# A nanobody against a four-helix bundle, swap by swap

Our target was a four-helix bundle protein from Flavobacteriales: MSFIKSHQKLEVWIKSMELAVELYNVTESFPVKEQYSSVSQLRRAGSSIPSNISEGAARDSNKEYIRFLYIALGSCAEVDTQVQLCQRVGLIPKGIGDDLVQKIDEVYRILNGLIRYRKSLLEEKEKRRK

The starting binder was this nanobody: EVQLVESGGGVVQPGGSLRLSCAASGFTISDYQLFWYRQAAGIERELIASISQKGIPQYVDSVKGRFTISRDNSENTMYLQMNSLRAEDTGLYYCAAEGLIGGRAKEYWGQGTLVTVSS

Computed backbone of the complex, before any changes:
């Protein structure tokens, strides 16, 4: 009945989904007063990463794909900032935060690699058109 | 009193192995994520490995494939098996236990155990 869509085979989509799940787990223990602030912000930014990868991959345009990958990259930066803020205010302890930052950095590196690859395809197409 | 005590450090030749232990007292490790950090002289403390409450490990690239983190909740102890040791692995090794308990971050640190890898 179901099948694996092409974006679900992407390493970056898989890693970003794992990151998003971990952000949900970490924020589960946050104080109730944080539900509409830190919890909401982290979960939204985290889920935006795989969502934008998926949307980009579904587009029929390499230029649009690159645009959505940059939106996902921006969400990575937002998650990184929010995790570090949560560490500084004591909502996330050092080790747990360091683990999250390591995962964010990995997603960031894979995203940048994918963007570079997609840009090179666009540049080759433009050369052939002249 | 709450304590984490590292042991098993020592002097070893390159290519050698050591097993570090981190014994907890005054609390049970079962609800905590556990960490090993390493500090070389003149460098800030760096995370090298962690293991979740469910036993899922994570490693930094520099130790992946050579080090194995494990936990034994019944002995209230965490371990780090270090194989294929290199000179750059020299440093003070700290264990830490961290949890999000009742909406509060809790963390405990050991004092460290020295590992020296010399040719």
């Amino acid at each position: 009945m179901s099948f694996i869509k092409s974006h679900q085979k992407l390493e970056v989509w898989i890693k970003s989904m794992e990151l998003a799940v971990e952000l949900y787990n970490v924020t589960e223990s946050f104080p109730v007063k944080e539900q509409y602030s830190s919890v909401s912000q982290l979960r939204r930014a985290g889920s935006s990463i795989p969502s934008n990868i998926s949307e980009g991959a579904a587009r029929d345009s390499n230029k649009e794909y690159i645009r959505f990958l940059y939106i996902a990259l921006g969400s990575c930066a937002e998650v990184d900032t929010q995790v570090q803020l949560c560490q500084r205010v004591g909502l996330i302890p050092k080790g747990i935060g360091d683990d999250l930052v390591q995962k964010i950095d990995e997603v960031y590196r894979i995203l940048n690699g994918l963007i570079r690859y997609r840009k090179s395809l666009l540049e080759e197409k433009e050369k052939r058109r002249k | 009193e709450v304590q984490l005590v590292e042991s098993g450090g020592g002097v070893v030749q390159p290519g050698g192995s050591l097993r570090l232990s981190c014994a907890a007292s005054g609390f049970t490790i079962s609800d905590y994520q556990l960490f090993w950090y390493r500090q070389a002289a003149g460098i800030e403390r760096e995370l090298i490995a962690s293991i979740s409450q469910k036993g899922i490990p994570q490693y930094v690239d520099s130790v992946k494939g050579r080090f194995t983190i494990s936990r034994d909740n019944s002995e209230n102890t965490m371990y780090l098996q270090m194989n294929s040791l290199r000179a750059e692995d020299t440093g003070l090794y700290y264990c830490a236990a961290e949890g999000l308990i009742g909406g509060r971050a809790k963390e405990y640190w050991g004092q460290g155990t020295l590992v020296t890898v010399s040719s």

Every structure and every change in binding here was computed, and none was measured. Residues are numbered sequentially along each chain, without an antibody scheme.

Let's begin with the site. On the target, a loop ending at Pro93 led into a helix carrying Lys94, Gly95, Ile96, Asp98, Asp99, Gln102 and Lys103, with Val26 and Ser29 nearby on another helix. The binder's CDR3 covered Val26, Ser29 and the stretch from Pro93 to Ile96. Its CDR1 met Gly95, Ile96 and Asp99, its CDR2 reached from Asp99 to Lys103, and framework residues lay against Lys94, Asp98 and Asp99.

Each design was made from, and compared with, the best one so far, which I'll call the working design.

## p.Phe35Ile

The binder bearing p.Phe35Ile was predicted to engage the target less tightly than the starting design did. In CDR1, Phe35 had rested against target Gly95 and Ile96, whereas the isoleucine variant could not be placed reliably. Glycine leaves its backbone exposed, and a flat ring probably covered that surface better than a shorter, branched side chain. Phenylalanine stayed.

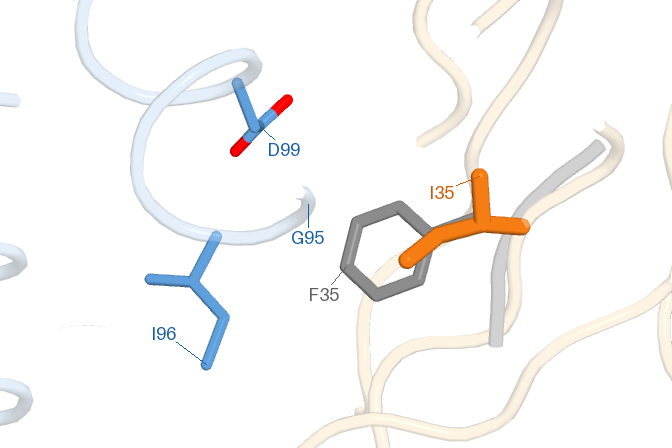
Here is p.Phe35Ile, with the old side chain gray, the new one orange, and target Gly95, Ile96 and Asp99 blue. In every panel, a dashed line is a polar contact in that particular model; a bond that most other predictions lack is treated as absent in the text.

## p.Gln58Asn

From what the model said, p.Gln58Asn likely diminished binding. Gln58, in CDR2, had hydrogen-bonded to target Asp99 and Lys103 and leaned against Gln102. With asparagine, no dependable arrangement emerged. It offers the same amide on a shorter stalk, so it may have fallen short of those partners. The swap was dropped.

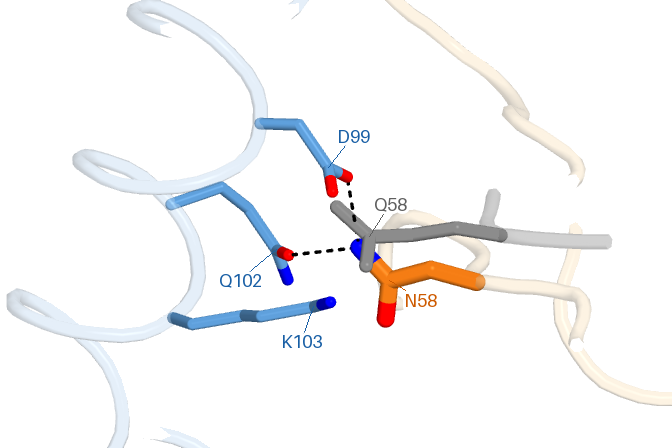
This is p.Gln58Asn beside target Asp99, Gln102 and Lys103.

## p.Ser50Tyr

The p.Ser50Tyr variant lost predicted affinity. Ser50, also in CDR2, had made a hydrogen bond to target Asp99, and the variant's position on the target was uncertain. Tyrosine keeps a hydroxyl but carries it at the far end of a ring, which plausibly overshot the aspartate and crowded the interface. Serine remained.

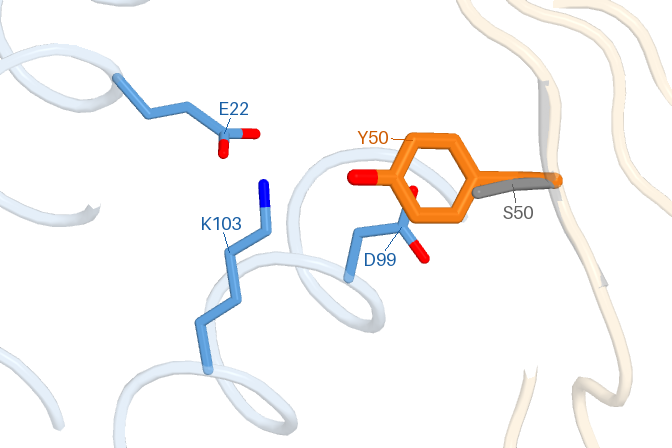
The p.Ser50Tyr variant is laid onto the earlier design's pose, with target Glu22, Asp99 and Lys103.

## p.Glu107Ser

The p.Glu107Ser swap was worth a look, because it greatly improved predicted binding. Glu107, in CDR3, had only grazed target Pro93 and Lys94, and serine just brushed Pro93. Elsewhere, the binder's framework Tyr37 gained a contact with target Gly95.

Those light touches at position 107 hardly explain so large an effect. One reading is that removing a long, charged side chain let the neighbouring surfaces settle together. This became the working design.

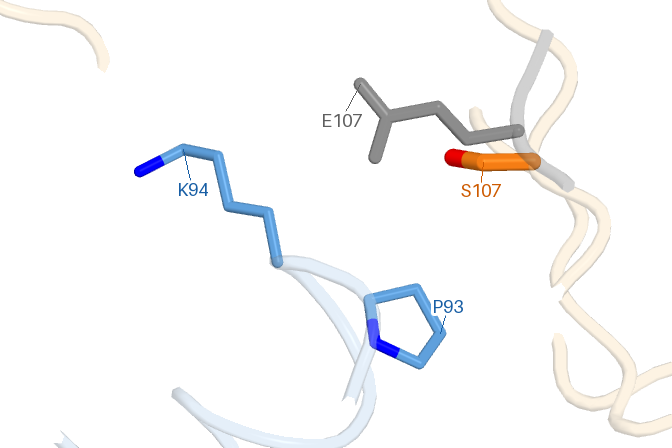
We see p.Glu107Ser next to target Pro93 and Lys94.

## p.Glu98Leu

With p.Glu98Leu, the binder was expected to hold the target far less tightly than the working design did. Glu98, in CDR3, had lain along target Pro93, Gly95 and Ile96, hydrogen-bonding to the backbone of Gly95 and Ile96. Backbone NH groups at the start of a helix are natural partners for a carboxylate. Leucine's side chain cannot accept those bonds, which may be why no convincing complex emerged. Glutamate was kept.

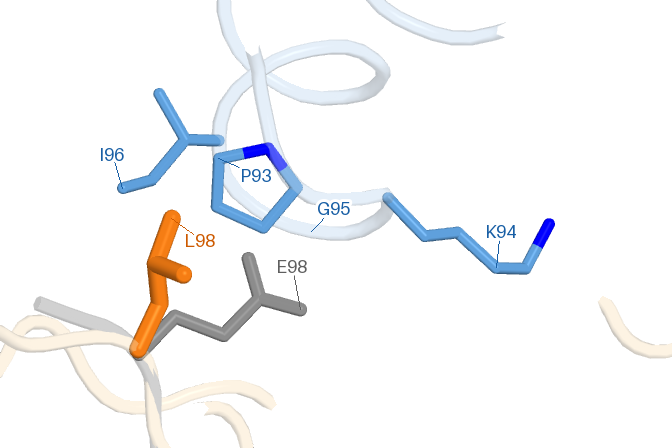
The p.Glu98Leu variant is overlaid on the earlier design's pose, with target Pro93, Lys94, Gly95 and Ile96.

## p.Leu100Trp

According to the model, p.Leu100Trp likely enhanced binding. Leu100, in CDR3, had nestled against target Val26, Ser29, Pro93 and Ile96, with its backbone hydrogen-bonded to Ser29. Tryptophan kept those neighbours and exchanged that bond for one to the backbone of target Leu91. A broad indole ring with an NH donor seemed well suited to this largely nonpolar patch edged with loop backbone. Trp100 joined Ser107 in the working design.

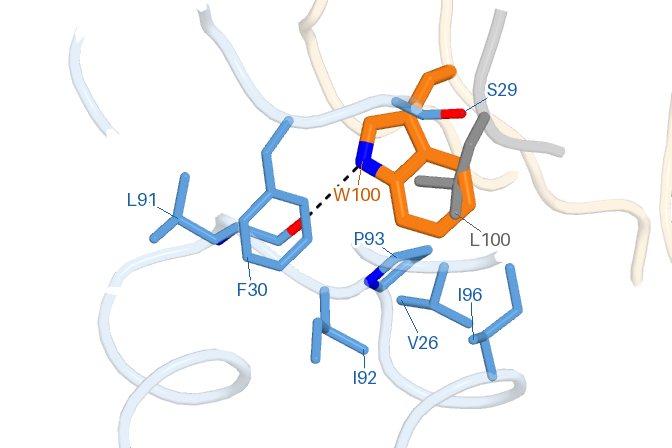
Here p.Leu100Trp appears among target residues including Val26, Ser29, Leu91, Pro93 and Ile96.

## p.Trp100Pro

The p.Trp100Pro variant suffered a large loss of computed affinity. Where tryptophan had spanned the target patch from Val26 to Ile96 and bonded to Leu91, proline left the binder without a trustworthy placement. It has much less surface and no NH to donate, and its constrained backbone may also have reshaped CDR3. Tryptophan stayed.

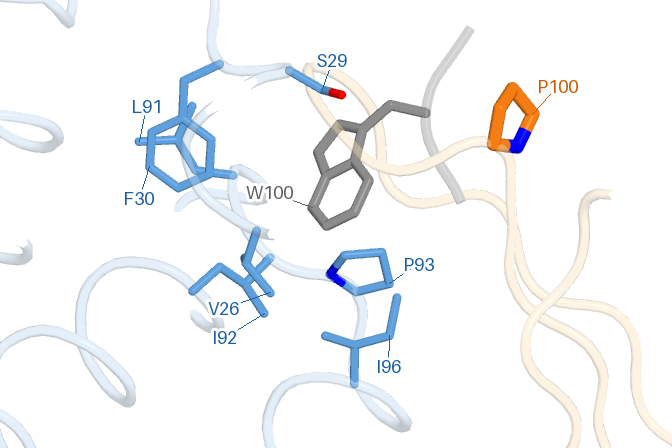
This view shows p.Trp100Pro with the target patch around Val26, Ser29, Leu91, Pro93 and Ile96.

## p.Ser107Ile

The p.Ser107Ile swap deserved a look, because it severely impaired modelled binding. Serine had skimmed target Pro93 and Lys94, while isoleucine sat firmly against Pro93. But notice what happened to the binder's Tyr37: it lost its contacts with target Lys94 and Gly95 and its hydrogen bond to Asp98. The added bulk may have propped the surfaces apart, gaining a local contact at a neighbour's expense. Serine was retained.

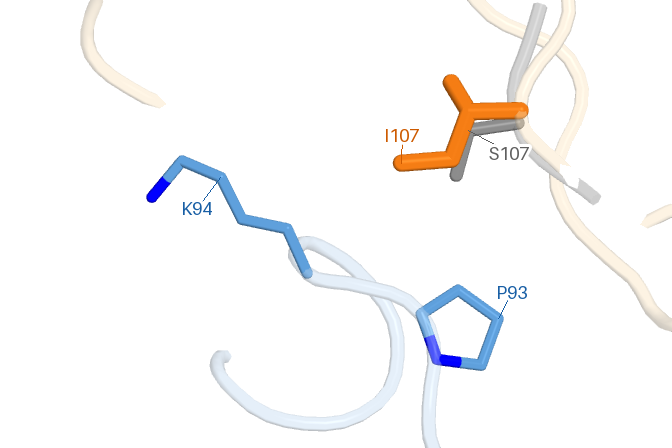
Target Pro93 and Lys94 are drawn beside p.Ser107Ile.

## p.Phe35Tyr

The binder carrying p.Phe35Tyr was predicted to engage the target much more weakly than the working design did. Phenylalanine had covered target Gly95 and Ile96, but the tyrosine variant found no well-defined fit. The only addition was a hydroxyl, which suggests that the ring's tip had no spare room, or no partner for a polar group. The swap was set aside.

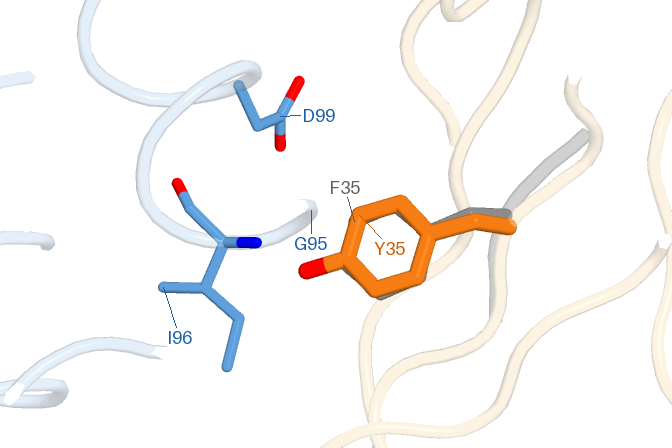
Here is p.Phe35Tyr with target Gly95, Ile96 and Asp99.

## p.Ser107Asp

From what the model said, p.Ser107Asp likely diminished binding by a wide margin. Serine's light touch on target Pro93 and Lys94 gave way to an aspartate with no consistent target contact. You might have expected an acid to pair with that lysine, yet both aspartate and glutamate fared far worse than serine. The contacts left the reason open, though the position seemed to prefer something both small and uncharged. Ser107 stayed.

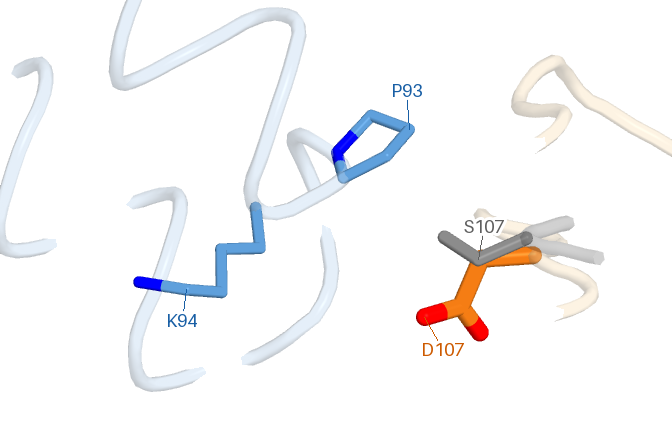
We see p.Ser107Asp with target Pro93 and Lys94.

## p.Gln58Leu

The p.Gln58Leu variant gained predicted affinity. In the working design at this point, Gln58 hydrogen-bonded to target Asp99 and Gln102 and rested against Lys103. Leucine gave up those bonds and lay against Gln102 and Lys103.

Why might that help? Glutamine and lysine have hydrocarbon stems beneath their polar tips, and covering them may have been worth more than hydrogen bonds that water could also supply. Leu58 was carried forward with Trp100 and Ser107.

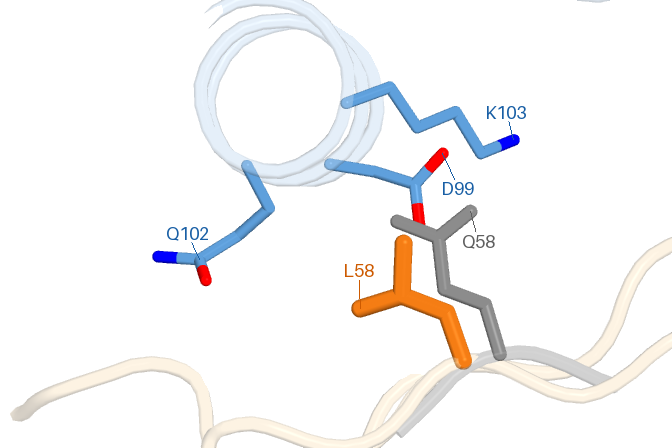
This is p.Gln58Leu alongside target Asp99, Gln102 and Lys103.

## p.Phe35Tyr, with Leu58 in place

The p.Phe35Tyr swap was worth another look, because it sharply impaired predicted binding in this background too. Phe35 had still been lying over target Gly95 and Ile96, and tyrosine again left the complex poorly defined. The change in CDR2 had apparently done nothing to accommodate a hydroxyl here, and phenylalanine remained.

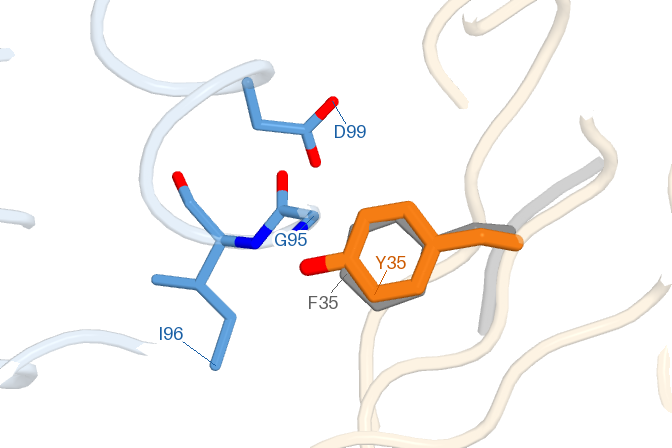
Target Gly95, Ile96 and Asp99 are shown with p.Phe35Tyr.

## p.Trp100Arg

The binder bearing p.Trp100Arg was computed to grip the target far less tightly than the working design did. Tryptophan had contacted target Val26, Ser29, Pro93 and Ile96 and bonded to the Leu91 backbone, while the arginine variant had no reliable placement. Arginine is also large and donates hydrogen bonds, but its charge probably sat poorly on so nonpolar a patch. Trp100 was kept.

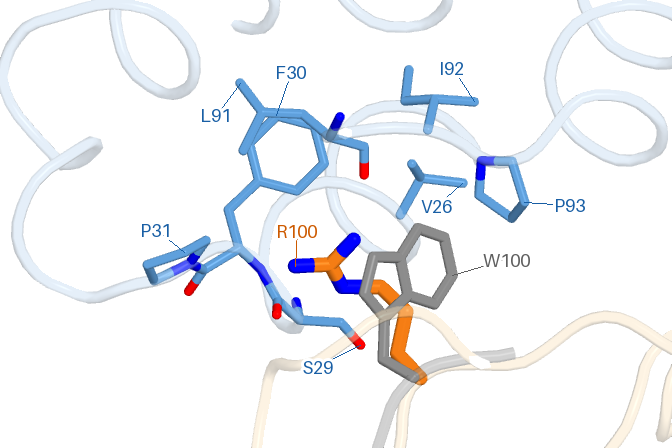
The p.Trp100Arg variant is laid onto the earlier design's pose, near target Val26, Ser29, Leu91 and Pro93.

## p.Leu58Asp

By the model's account, p.Leu58Asp likely weakened binding a great deal. Leucine had lain along target Gln102 and Lys103, and with aspartate the binding arrangement became unclear. Like asparagine, aspartate is short and polar, a poor cover for hydrocarbon stems, and its charge may also have been repelled by target Asp99. Leucine stayed.

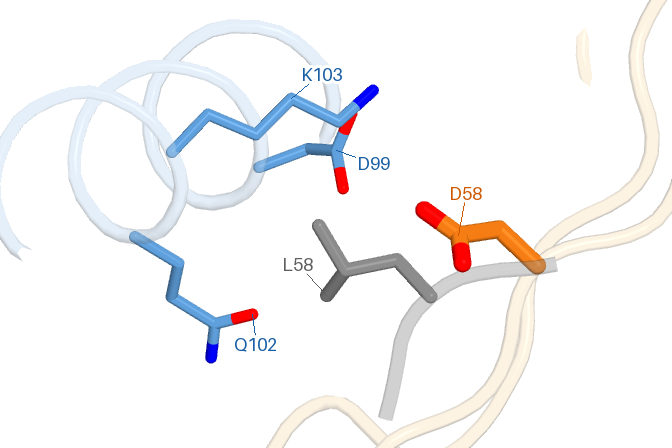
Here p.Leu58Asp is drawn with target Asp99, Gln102 and Lys103.

## p.Glu98Leu, with Leu58 and Trp100 in place

The p.Glu98Leu variant again lost a great deal of predicted affinity. Glutamate had still touched target Pro93 and bonded to the backbone of Gly95 and Ile96, and leucine once more yielded no credible fit. The gains elsewhere apparently could not make up for that polar anchor, so the working design stood.

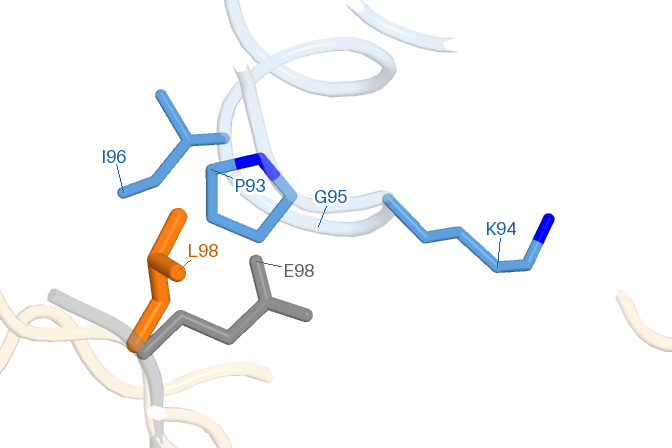
The p.Glu98Leu variant is superimposed on the earlier design's pose, beside target Pro93, Lys94, Gly95 and Ile96.

## p.Gln58Leu/p.Leu100Trp/p.Glu107Ser

The best design overall carried p.Gln58Leu/p.Leu100Trp/p.Glu107Ser. It was predicted to bind far better than the start, and its interface was modelled with confidence.

Here is its sequence: EVQLVESGGGVVQPGGSLRLSCAASGFTISDYQLFWYRQAAGIERELIASISQKGIPLYVDSVKGRFTISRDNSENTMYLQMNSLRAEDTGLYYCAAEGWIGGRAKSYWGQGTLVTVSS

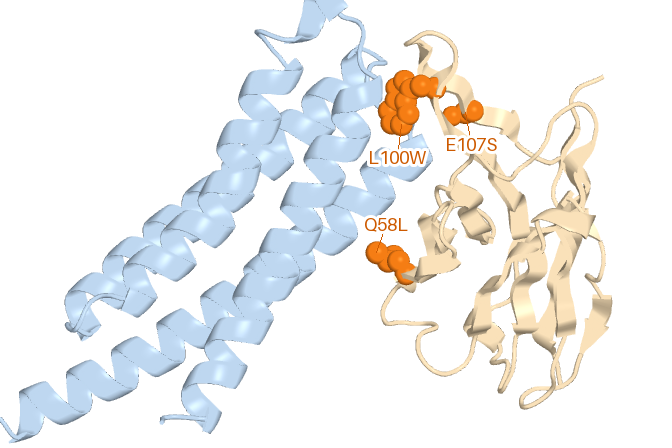
The whole final complex is shown with the target pale blue, the binder pale orange, and the side chains changed by p.Gln58Leu/p.Leu100Trp/p.Glu107Ser as orange spheres.

So what did this target want from a binder? At target Gly95 and Ile96, the predictions favored a plain aromatic ring at binder position 35 and a glutamate at 98 to bond with the backbone. On either side they favored nonpolar cover: tryptophan at 100 for the target patch around Val26 and Pro93, and leucine at 58 for target Gln102 and Lys103. They preferred a small serine at binder position 50, facing target Asp99, and another at 107, where it seemed to leave the binder's Tyr37 free to engage. Binder Gln33, Tyr37, Leu47, Val60, Ala105 and Trp109 also lined the interface, but were never varied.

The predictions argued against isoleucine or tyrosine at binder position 35, a bulky ring at 50, short polar side chains at 58, leucine at 98, proline or arginine at 100, and an acid or a bulky branched side chain at 107.